The target is a DUF4248 domain-containing protein from a Bacteroidaceae bacterium.

Target sequence: MNRNYQFQQVVFSVPDGFKVRMYGKAELALLYFPQAANSVNARRMLMRMLVRCKECYRMLCSMGYQRGLHTFTPMMVACIVHYCGVPPD

Starting minibinder sequence: SLEEARKRFKRVKKVLEKLAKKIGGVDPEEIEKLVDAMIKEHAKLEGVKAYVITHSDLEKLLKEFAKTKDPEKVGKRFIEVLKERNQ

Modelled complex:
Amino acid sequence: MNRNYQFQQVVFSVPDGFKVRMYGKAELALLYFPQAANSVNARRMLMRMLVRCKECYRMLCSMGYQRGLHTFTPMMVACIVHYCGVPPD
Amino acid sequence: SLEEARKRFKRVKKVLEKLAKKIGGVDPEEIEKLVDAMIKEHAKLEGVKAYVITHSDLEKLLKEFAKTKDPEKVGKRFIEVLKERNQ
Repeated sequence: MNRNYQFQQVVFSVPDGFKVRMYGKAELALLYFPQAANSVNARRMLMRMLVRCKECYRMLCSMGYQRGLHTFTPMMVACIVHYCGVPPD
Repeated sequence: SLEEARKRFKRVKKVLEKLAKKIGGVDPEEIEKLVDAMIKEHAKLEGVKAYVITHSDLEKLLKEFAKTKDPEKVGKRFIEVLKERNQ
């Protein structure tokens, strides 16, 4: 039996109403921050939210997130929703 | 470690606590036992992998637990659900 490595696996719980799929970074940012002045501002706000949650950001990076990515994979989206909750209506 | 695993399951536990208030029949001590059983079964999985589970998946598991009160059985069912969804 493998020792401590099994405890490093992660489970993301996501509400049924949120569609887990690939999202553009600007697309997802505008969902989280619909009152942003523009997509550049929305993306900045999104990245601030993600970086402030160290657990979320570390996990995203471990899944392949890099500076300059324009899209989030479905699993990255599940991670974001798990830690940060669903975007507002 | 078990403490680290409990930290990783903290948000799943919060979802289960909310669902338990909704459906009834499961008190906080029983939720602790269920979560520990889920962690135990999850620790048996090999490799490094992320899994997605929905709140309705968790609700079904919680309803089964409310009926059976068998955390080991439901913990094993939890792993089956993870594998089915993330196949």

All structures and binding changes described here come from computer prediction, with no measurement at the bench.

The first mutant has two swaps in the binder's first helix: phenylalanine in place of Arg8, which grazes the target's Gln9, and histidine in place of Arg11, which forms a salt bridge with the target's Glu55 and rests against its His82 and Tyr83. The pair is predicted to be very harmful. No reliable bound arrangement emerges, so new contacts cannot be read. Losing two long, positive side chains may be the cause, and the starting design remains the running best.

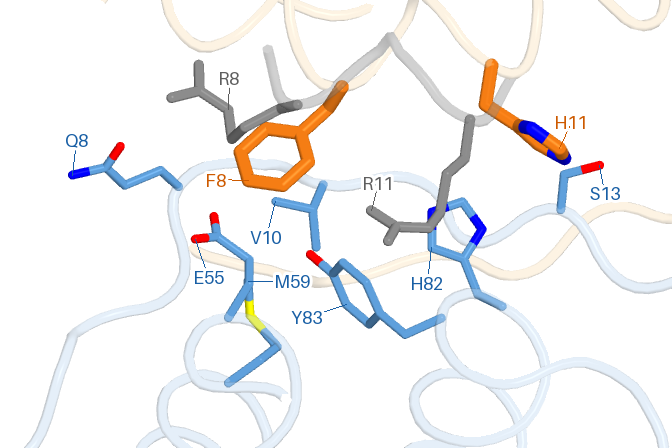
Phenylalanine in place of Arg8 and histidine in place of Arg11, with old side chains gray, new ones orange, and target residues, including Glu55, His82 and Tyr83, blue. Throughout, dashed lines are the polar contacts of just the one model drawn; some don't hold up in repeat predictions, and the text doesn't count them.

Next come valine in place of Ala43, a second-helix residue with no lasting target contact, and glutamine in place of Leu45, a loop residue that brushes the target's Gln9. Predicted affinity falls. Both positions touch the target as little as before, and although the binder's Arg8 now meets target Val10, the contacts do not explain the loss.

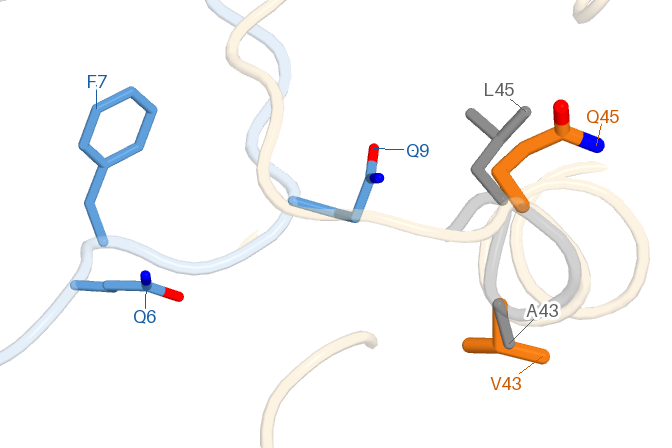
Valine in place of Ala43 and glutamine in place of Leu45, near the target's Gln6, Phe7 and Gln9.

Phenylalanine in place of Arg8 returns, now with aspartate in place of Glu46, whose loop backbone hydrogen-bonds to the target's Gln9. These swaps are expected to hurt badly. Again the complex cannot be modelled with confidence. Phe8 is common to both such cases, which makes a bulky ring here suspect, though it is never tested alone.

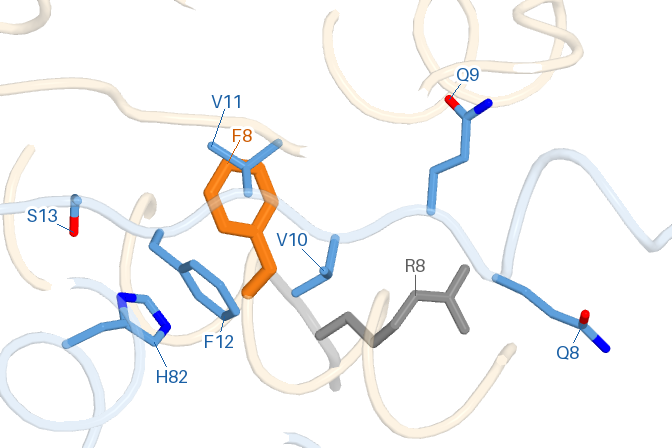
Phenylalanine in place of Arg8, laid onto the earlier design's pose beside target residues Gln8 to Ser13 and His82.

Another mutant carries phenylalanine in place of His42, which lies against the target's Gln9 from the second helix, and glutamate in place of Lys49, whose loop backbone pairs with that of target Val10. The result is a predicted gain, and this becomes the running best. Phe42 touches the target's Val10 as well as Gln9, and the backbone of Glu49 also bonds to target Gln8. The binder's Leu45 gains a backbone bond to Gln9, while its Phe78 and Leu82 leave target Val11. A greasier ring and longer backbone pairing could each secure this extended stretch of the target.

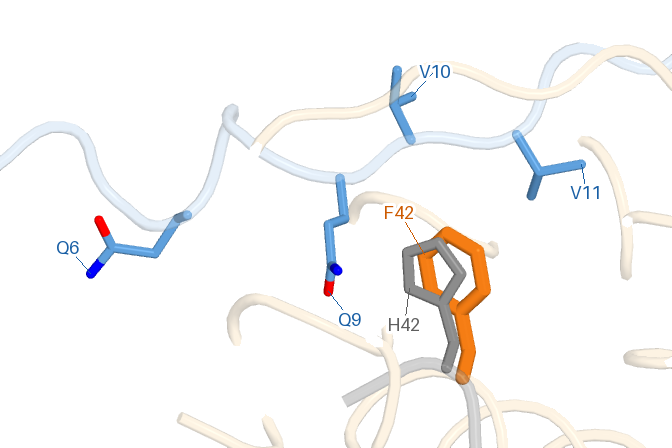
Phenylalanine in place of His42, with the target's Gln6, Gln9, Val10 and Val11.

On that background, the binder takes lysine in place of Glu4 in the first helix and phenylalanine in place of Leu58 in the third. The old residues only skim the target's Gln6 and Ser13, respectively. The change is expected to reduce affinity. Lys4 finds no stable partner, while Phe58 presses on Ser13. A small polar serine probably offers a ring little reward, though the charge reversal could equally be responsible.

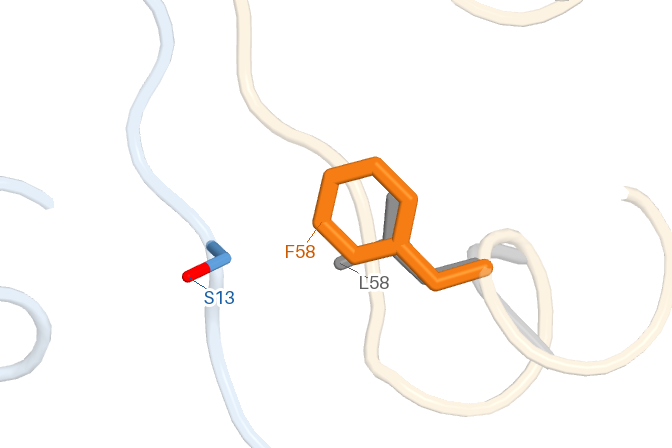
Phenylalanine in place of Leu58, beside the target's Ser13.

The following mutant has serine in place of Glu41, which makes no regular target contact, and phenylalanine in place of Ala50, a strand residue touching the target's Met75. Predicted affinity rises, and both swaps join the running best. Ser41 stays clear of the target, but Phe50 reaches its Val10, Phe12, Met59, Met63 and Met75. Flexible methionines mould well around an aromatic ring, so filling this hydrophobic pocket is the likely benefit. The binder's Leu2, Ile39 and Lys40 also settle against target Tyr5.

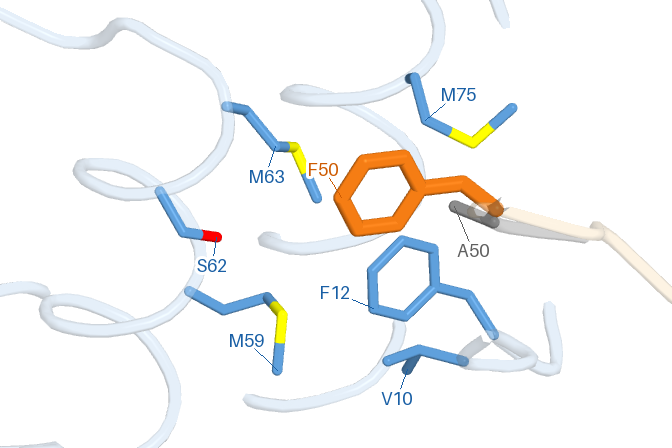
Phenylalanine in place of Ala50, among the target's Val10, Phe12, Met59, Met63 and Met75.

Leucine in place of Ala43, which by now nestles against the target's Tyr5 and Phe7, is paired with lysine in place of Leu82, a fourth-helix residue at the edge of target Val11. A large predicted loss follows. Neither new residue holds a target contact, and the binder's Leu2, Ala5 and Arg8 let go of Tyr5 and Phe7. Leucine may crowd out the target's N-terminal segment, or lysine may disturb the binder's own packing.

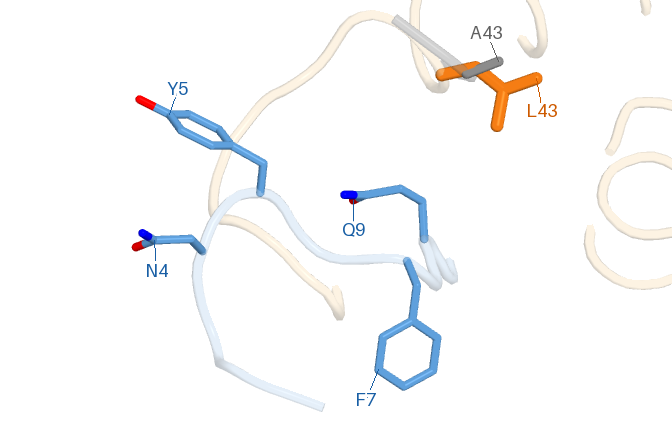
Leucine in place of Ala43, with the target's Asn4, Tyr5, Phe7 and Gln9.

Three swaps then arrive together: valine in place of Arg11, leucine in place of Val15 and lysine in place of Ala43. Arg11 leans on the target's His82 and Tyr83, Val15 grazes its Ser13, and Ala43 meets its Tyr5 and Phe7. The mutant is predicted to be harmful. The binder's Val11 and Leu15 keep their predecessors' contacts, but Lys43 only brushes target Gln9, and the same first-helix contacts with Tyr5 and Phe7 vanish. The repetition suggests that position 43 needs to be small.

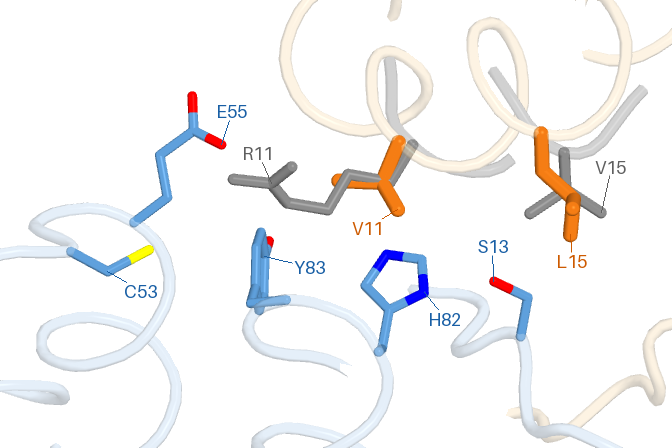
Valine in place of Arg11 and leucine in place of Val15, near the target's Ser13, Glu55, His82 and Tyr83.

Isoleucine in place of Lys40, which lies on the target's Tyr5, comes with isoleucine in place of Val52, a strand residue against target Met75. Together they are predicted to be harmless, with no clear benefit, and the running best stands. Ile40 keeps Tyr5 and Ile52 extends to target Ala78. The binder's Phe9 picks up target Phe7 as its Ile39 loses Tyr5, so the small changes may cancel.

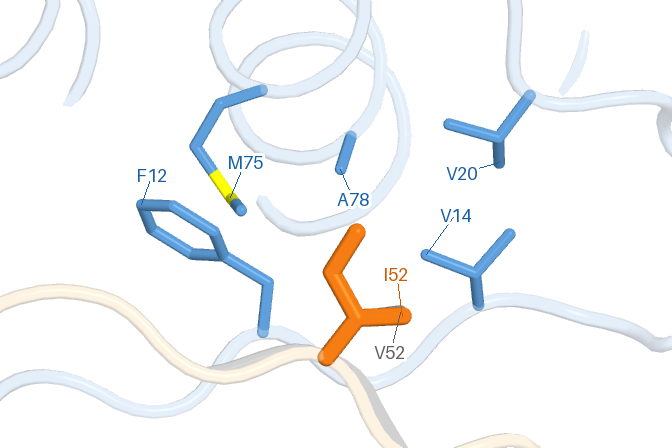
Isoleucine in place of Val52, with the target's Phe12, Val14, Val20, Met75 and Ala78.

The next mutant has valine in place of Ser1, which lightly touches the target's Tyr5 and Gln6, and tyrosine in place of Ile53. That strand residue sits on the target's Val11 and Ser13 and pairs its backbone with Phe12 and Val14. Predicted affinity falls sharply, and no trustworthy complex is obtained. Branched isoleucine suits a β-strand, and a much larger tyrosine may disrupt the pairing, although Val1 cannot be ruled out.

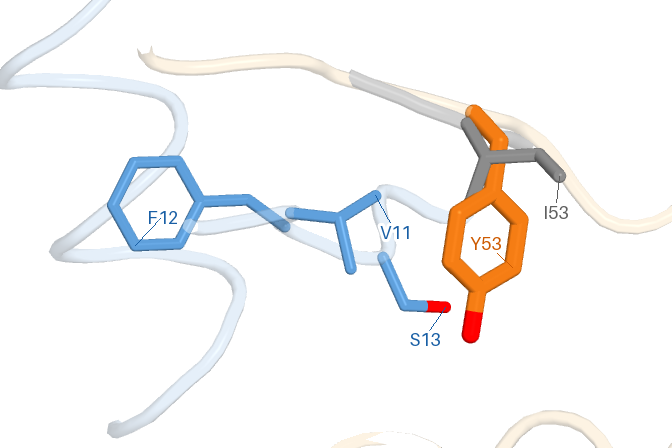
Tyrosine in place of Ile53, alongside the target's Val11, Phe12 and Ser13.

Isoleucine in place of Val52 is tried again, this time with phenylalanine in place of Leu2 and lysine in place of Arg8. Val52 touches the target's Met75, Leu2 touches its Tyr5, and Arg8 hydrogen-bonds to the backbone of its Phe7 and Gln9. The combination is expected to enhance affinity and becomes the running best. Phe2 lies against Tyr5, Lys8 gives up Gln9 but both bonds to and rests on Phe7, and Ile52 again adds target Ala78. Since Ile52 brought no clear change in its earlier pairing, a better fit around the target's two aromatic rings is a plausible explanation.

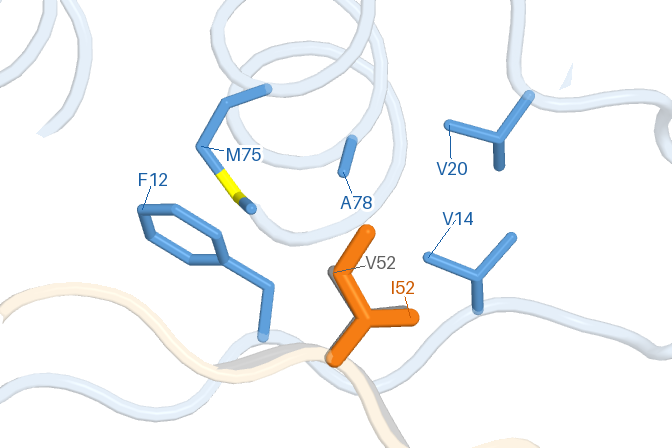
Isoleucine in place of Val52, shown with the target's Phe12, Val14, Val20, Met75 and Ala78.

At the binder's N-terminus come leucine in place of Ser1, which skims the target's Asn4, Tyr5 and Gln6, and tyrosine in place of Ala5, which sits against target Phe7. This is expected to hurt considerably. Leu1 makes no lasting contact. The binder's new Tyr5 hydrogen-bonds to target Gln9, but Lys8 and Phe42 no longer pack against Phe7, and Lys40 leaves the target's Tyr5. The added ring probably takes the room that Phe7 needs.

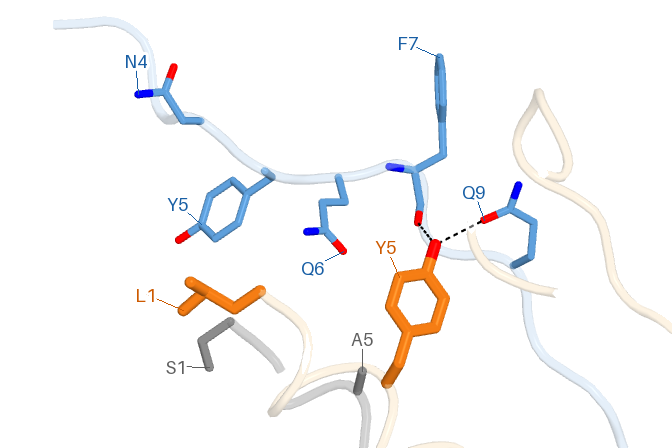
Tyrosine in place of Ala5 and leucine in place of Ser1, near the target's Asn4, Tyr5, Gln6, Phe7 and Gln9.

Asparagine in place of Val12, a first-helix residue just within reach of the target's Val11, Ser13 and His82, is combined with tyrosine in place of Leu82, which grazes target Val11. Predicted affinity is about unchanged, and neither swap is kept. Asn12 hydrogen-bonds to Ser13 and the backbone of Val11, while Tyr82 has no stable partner. The binder's Phe2 shifts from target Tyr5 to Phe7, and Lys8 loses Phe7. The new bonds may only repay those losses and the cost of shedding water.

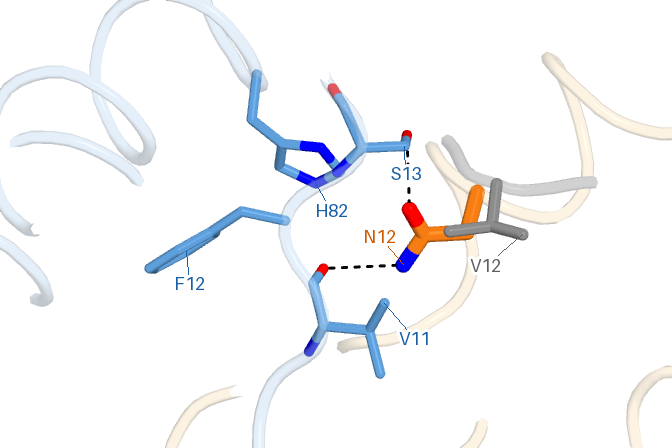
Asparagine in place of Val12, with the target's Val11, Phe12, Ser13 and His82.

Along the binder's strand and just past it, a mutant has valine in place of Phe50, isoleucine in place of Thr54 and tyrosine in place of His55. Phe50 occupies the target's methionine-lined pocket, Thr54 hydrogen-bonds to its Asp16, and His55 lies along its Ser13, Val14 and Pro15. The outcome is a steep predicted loss. Tyr55 preserves the histidine's contacts, but Val50 falls short of Met63, and Ile54 touches Asp16 without bonding to it. An underfilled pocket and a greasy group beside a carboxylate are both likely costs.

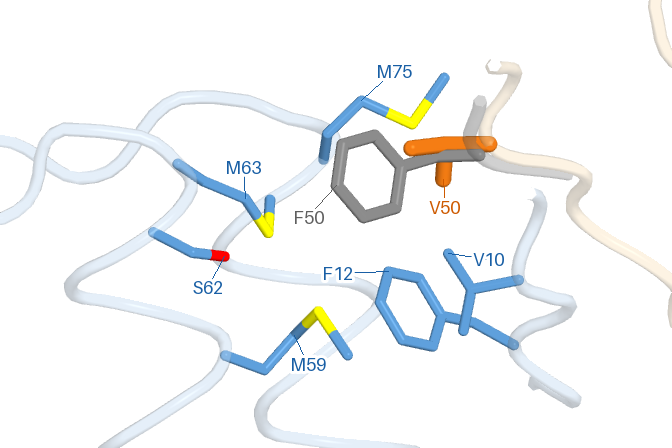
Valine in place of Phe50, among the target's Val10, Phe12, Met59, Met63 and Met75.

Leucine in place of Val12, leucine in place of Phe42 and aspartate in place of Glu49 make up the next mutant. Val12 is marginal to the interface, Phe42 spans the target's Phe7, Gln9, Val10 and Val11, and Glu49 pairs its backbone with Val10. Affinity is predicted to fall. Both leucines touch only target Val11, while Asp49 keeps its pairing and adds a backbone bond to Gln9. New contacts elsewhere apparently do not make up for the broad, flat ring at position 42.

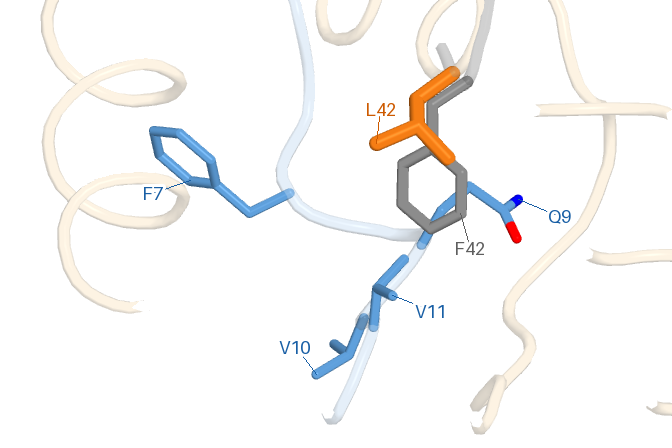
Leucine in place of Phe42, with the target's Phe7, Gln9, Val10 and Val11.

Two side chains then shrink, with alanine in place of Arg11, which rests on the target's His82 and Tyr83, and valine in place of Tyr51, a strand residue covering its Gln9 and Val11. This is predicted to be very harmful. Ala11 loses Tyr83. Val51 keeps the backbone pairing with target Val10 and Phe12 but loses Gln9, as does the backbone of the binder's Phe42. Strand pairing evidently needs side-chain support, though either swap could dominate.

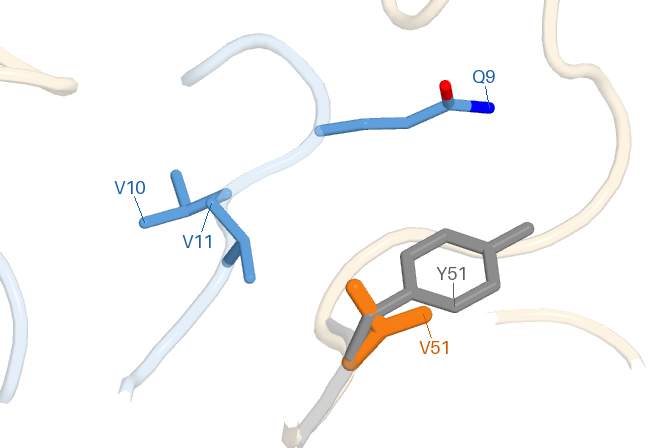
Valine in place of Tyr51, beside the target's Gln9, Val10 and Val11.

A further mutant has leucine in place of Phe2, histidine in place of Lys8 and valine in place of Leu82. Phe2 touches the target's Tyr5, Lys8 holds its Phe7, and Leu82 grazes its Val11. The set is expected to reduce affinity greatly. Val82 behaves much like the leucine, but His8 turns to the target's Val10, Val11 and His82, and the binder's Leu2, Lys40 and Ala43 all lack contact with Tyr5. Leu2 reached Tyr5 in an earlier design, so suspicion falls more on the ring at position 8.

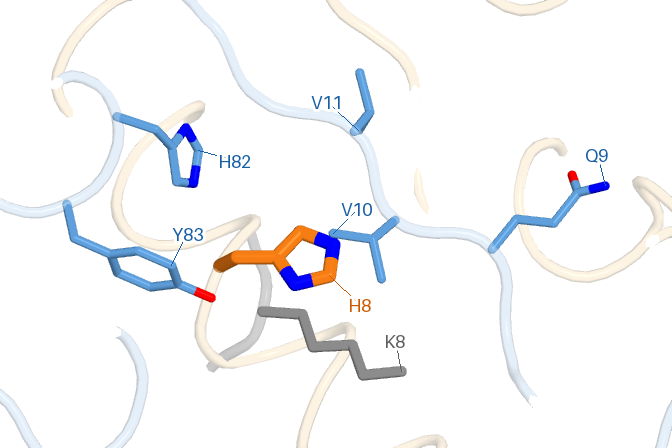
Histidine in place of Lys8, with the old binder laid onto the new pose near the target's Gln9, Val10, Val11, His82 and Tyr83.

The best design overall carries Phe2, Lys8, Ser41, Phe42, Glu49, Phe50 and Ile52. Its interface is modelled with confidence, and its predicted affinity is far above that of the start.

Final sequence: SFEEARKKFKRVKKVLEKLAKKIGGVDPEEIEKLVDAMIKSFAKLEGVEFYIITHSDLEKLLKEFAKTKDPEKVGKRFIEVLKERNQ

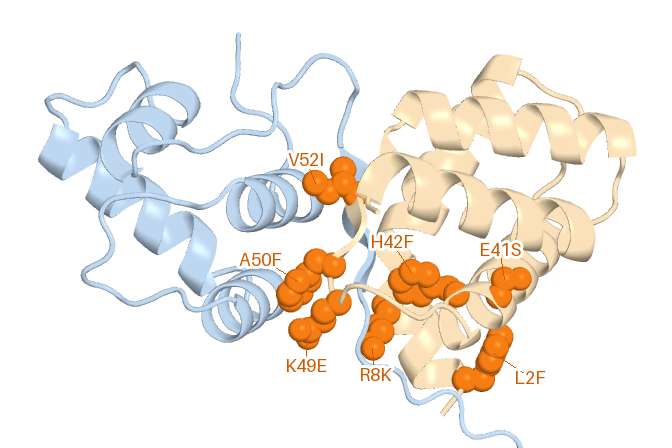
The final complex, with the target pale blue, the binder pale orange and side chains that differ from the start as orange spheres.

Because swaps always come in groups, the preferences at single positions are inferences. The predictions favor a binder whose residues 49 to 55 pair, backbone to backbone, with the target's strand from Val10 to Val14. On one face, they favor a large aromatic at binder position 50 for the methionine-lined pocket, and a branched hydrophobic residue at 52 against target Met75. On the other, they favor binder Tyr51 and Ile53 over target Val11, with a hydrogen-bonding residue at 54 for target Asp16.

Around the target's Tyr5 to Val11, the predictions favor phenylalanine at binder position 42 and perhaps 2, a flexible positive side chain at 8, and alanine at 5 and 43 to leave room for the target's rings. They also favor keeping binder Arg11 against target His82 and Tyr83. The changes to avoid, on the same computed evidence, are rings at binder position 8, added bulk at 5, 43 or 53, and smaller side chains at 42, 50 or 51.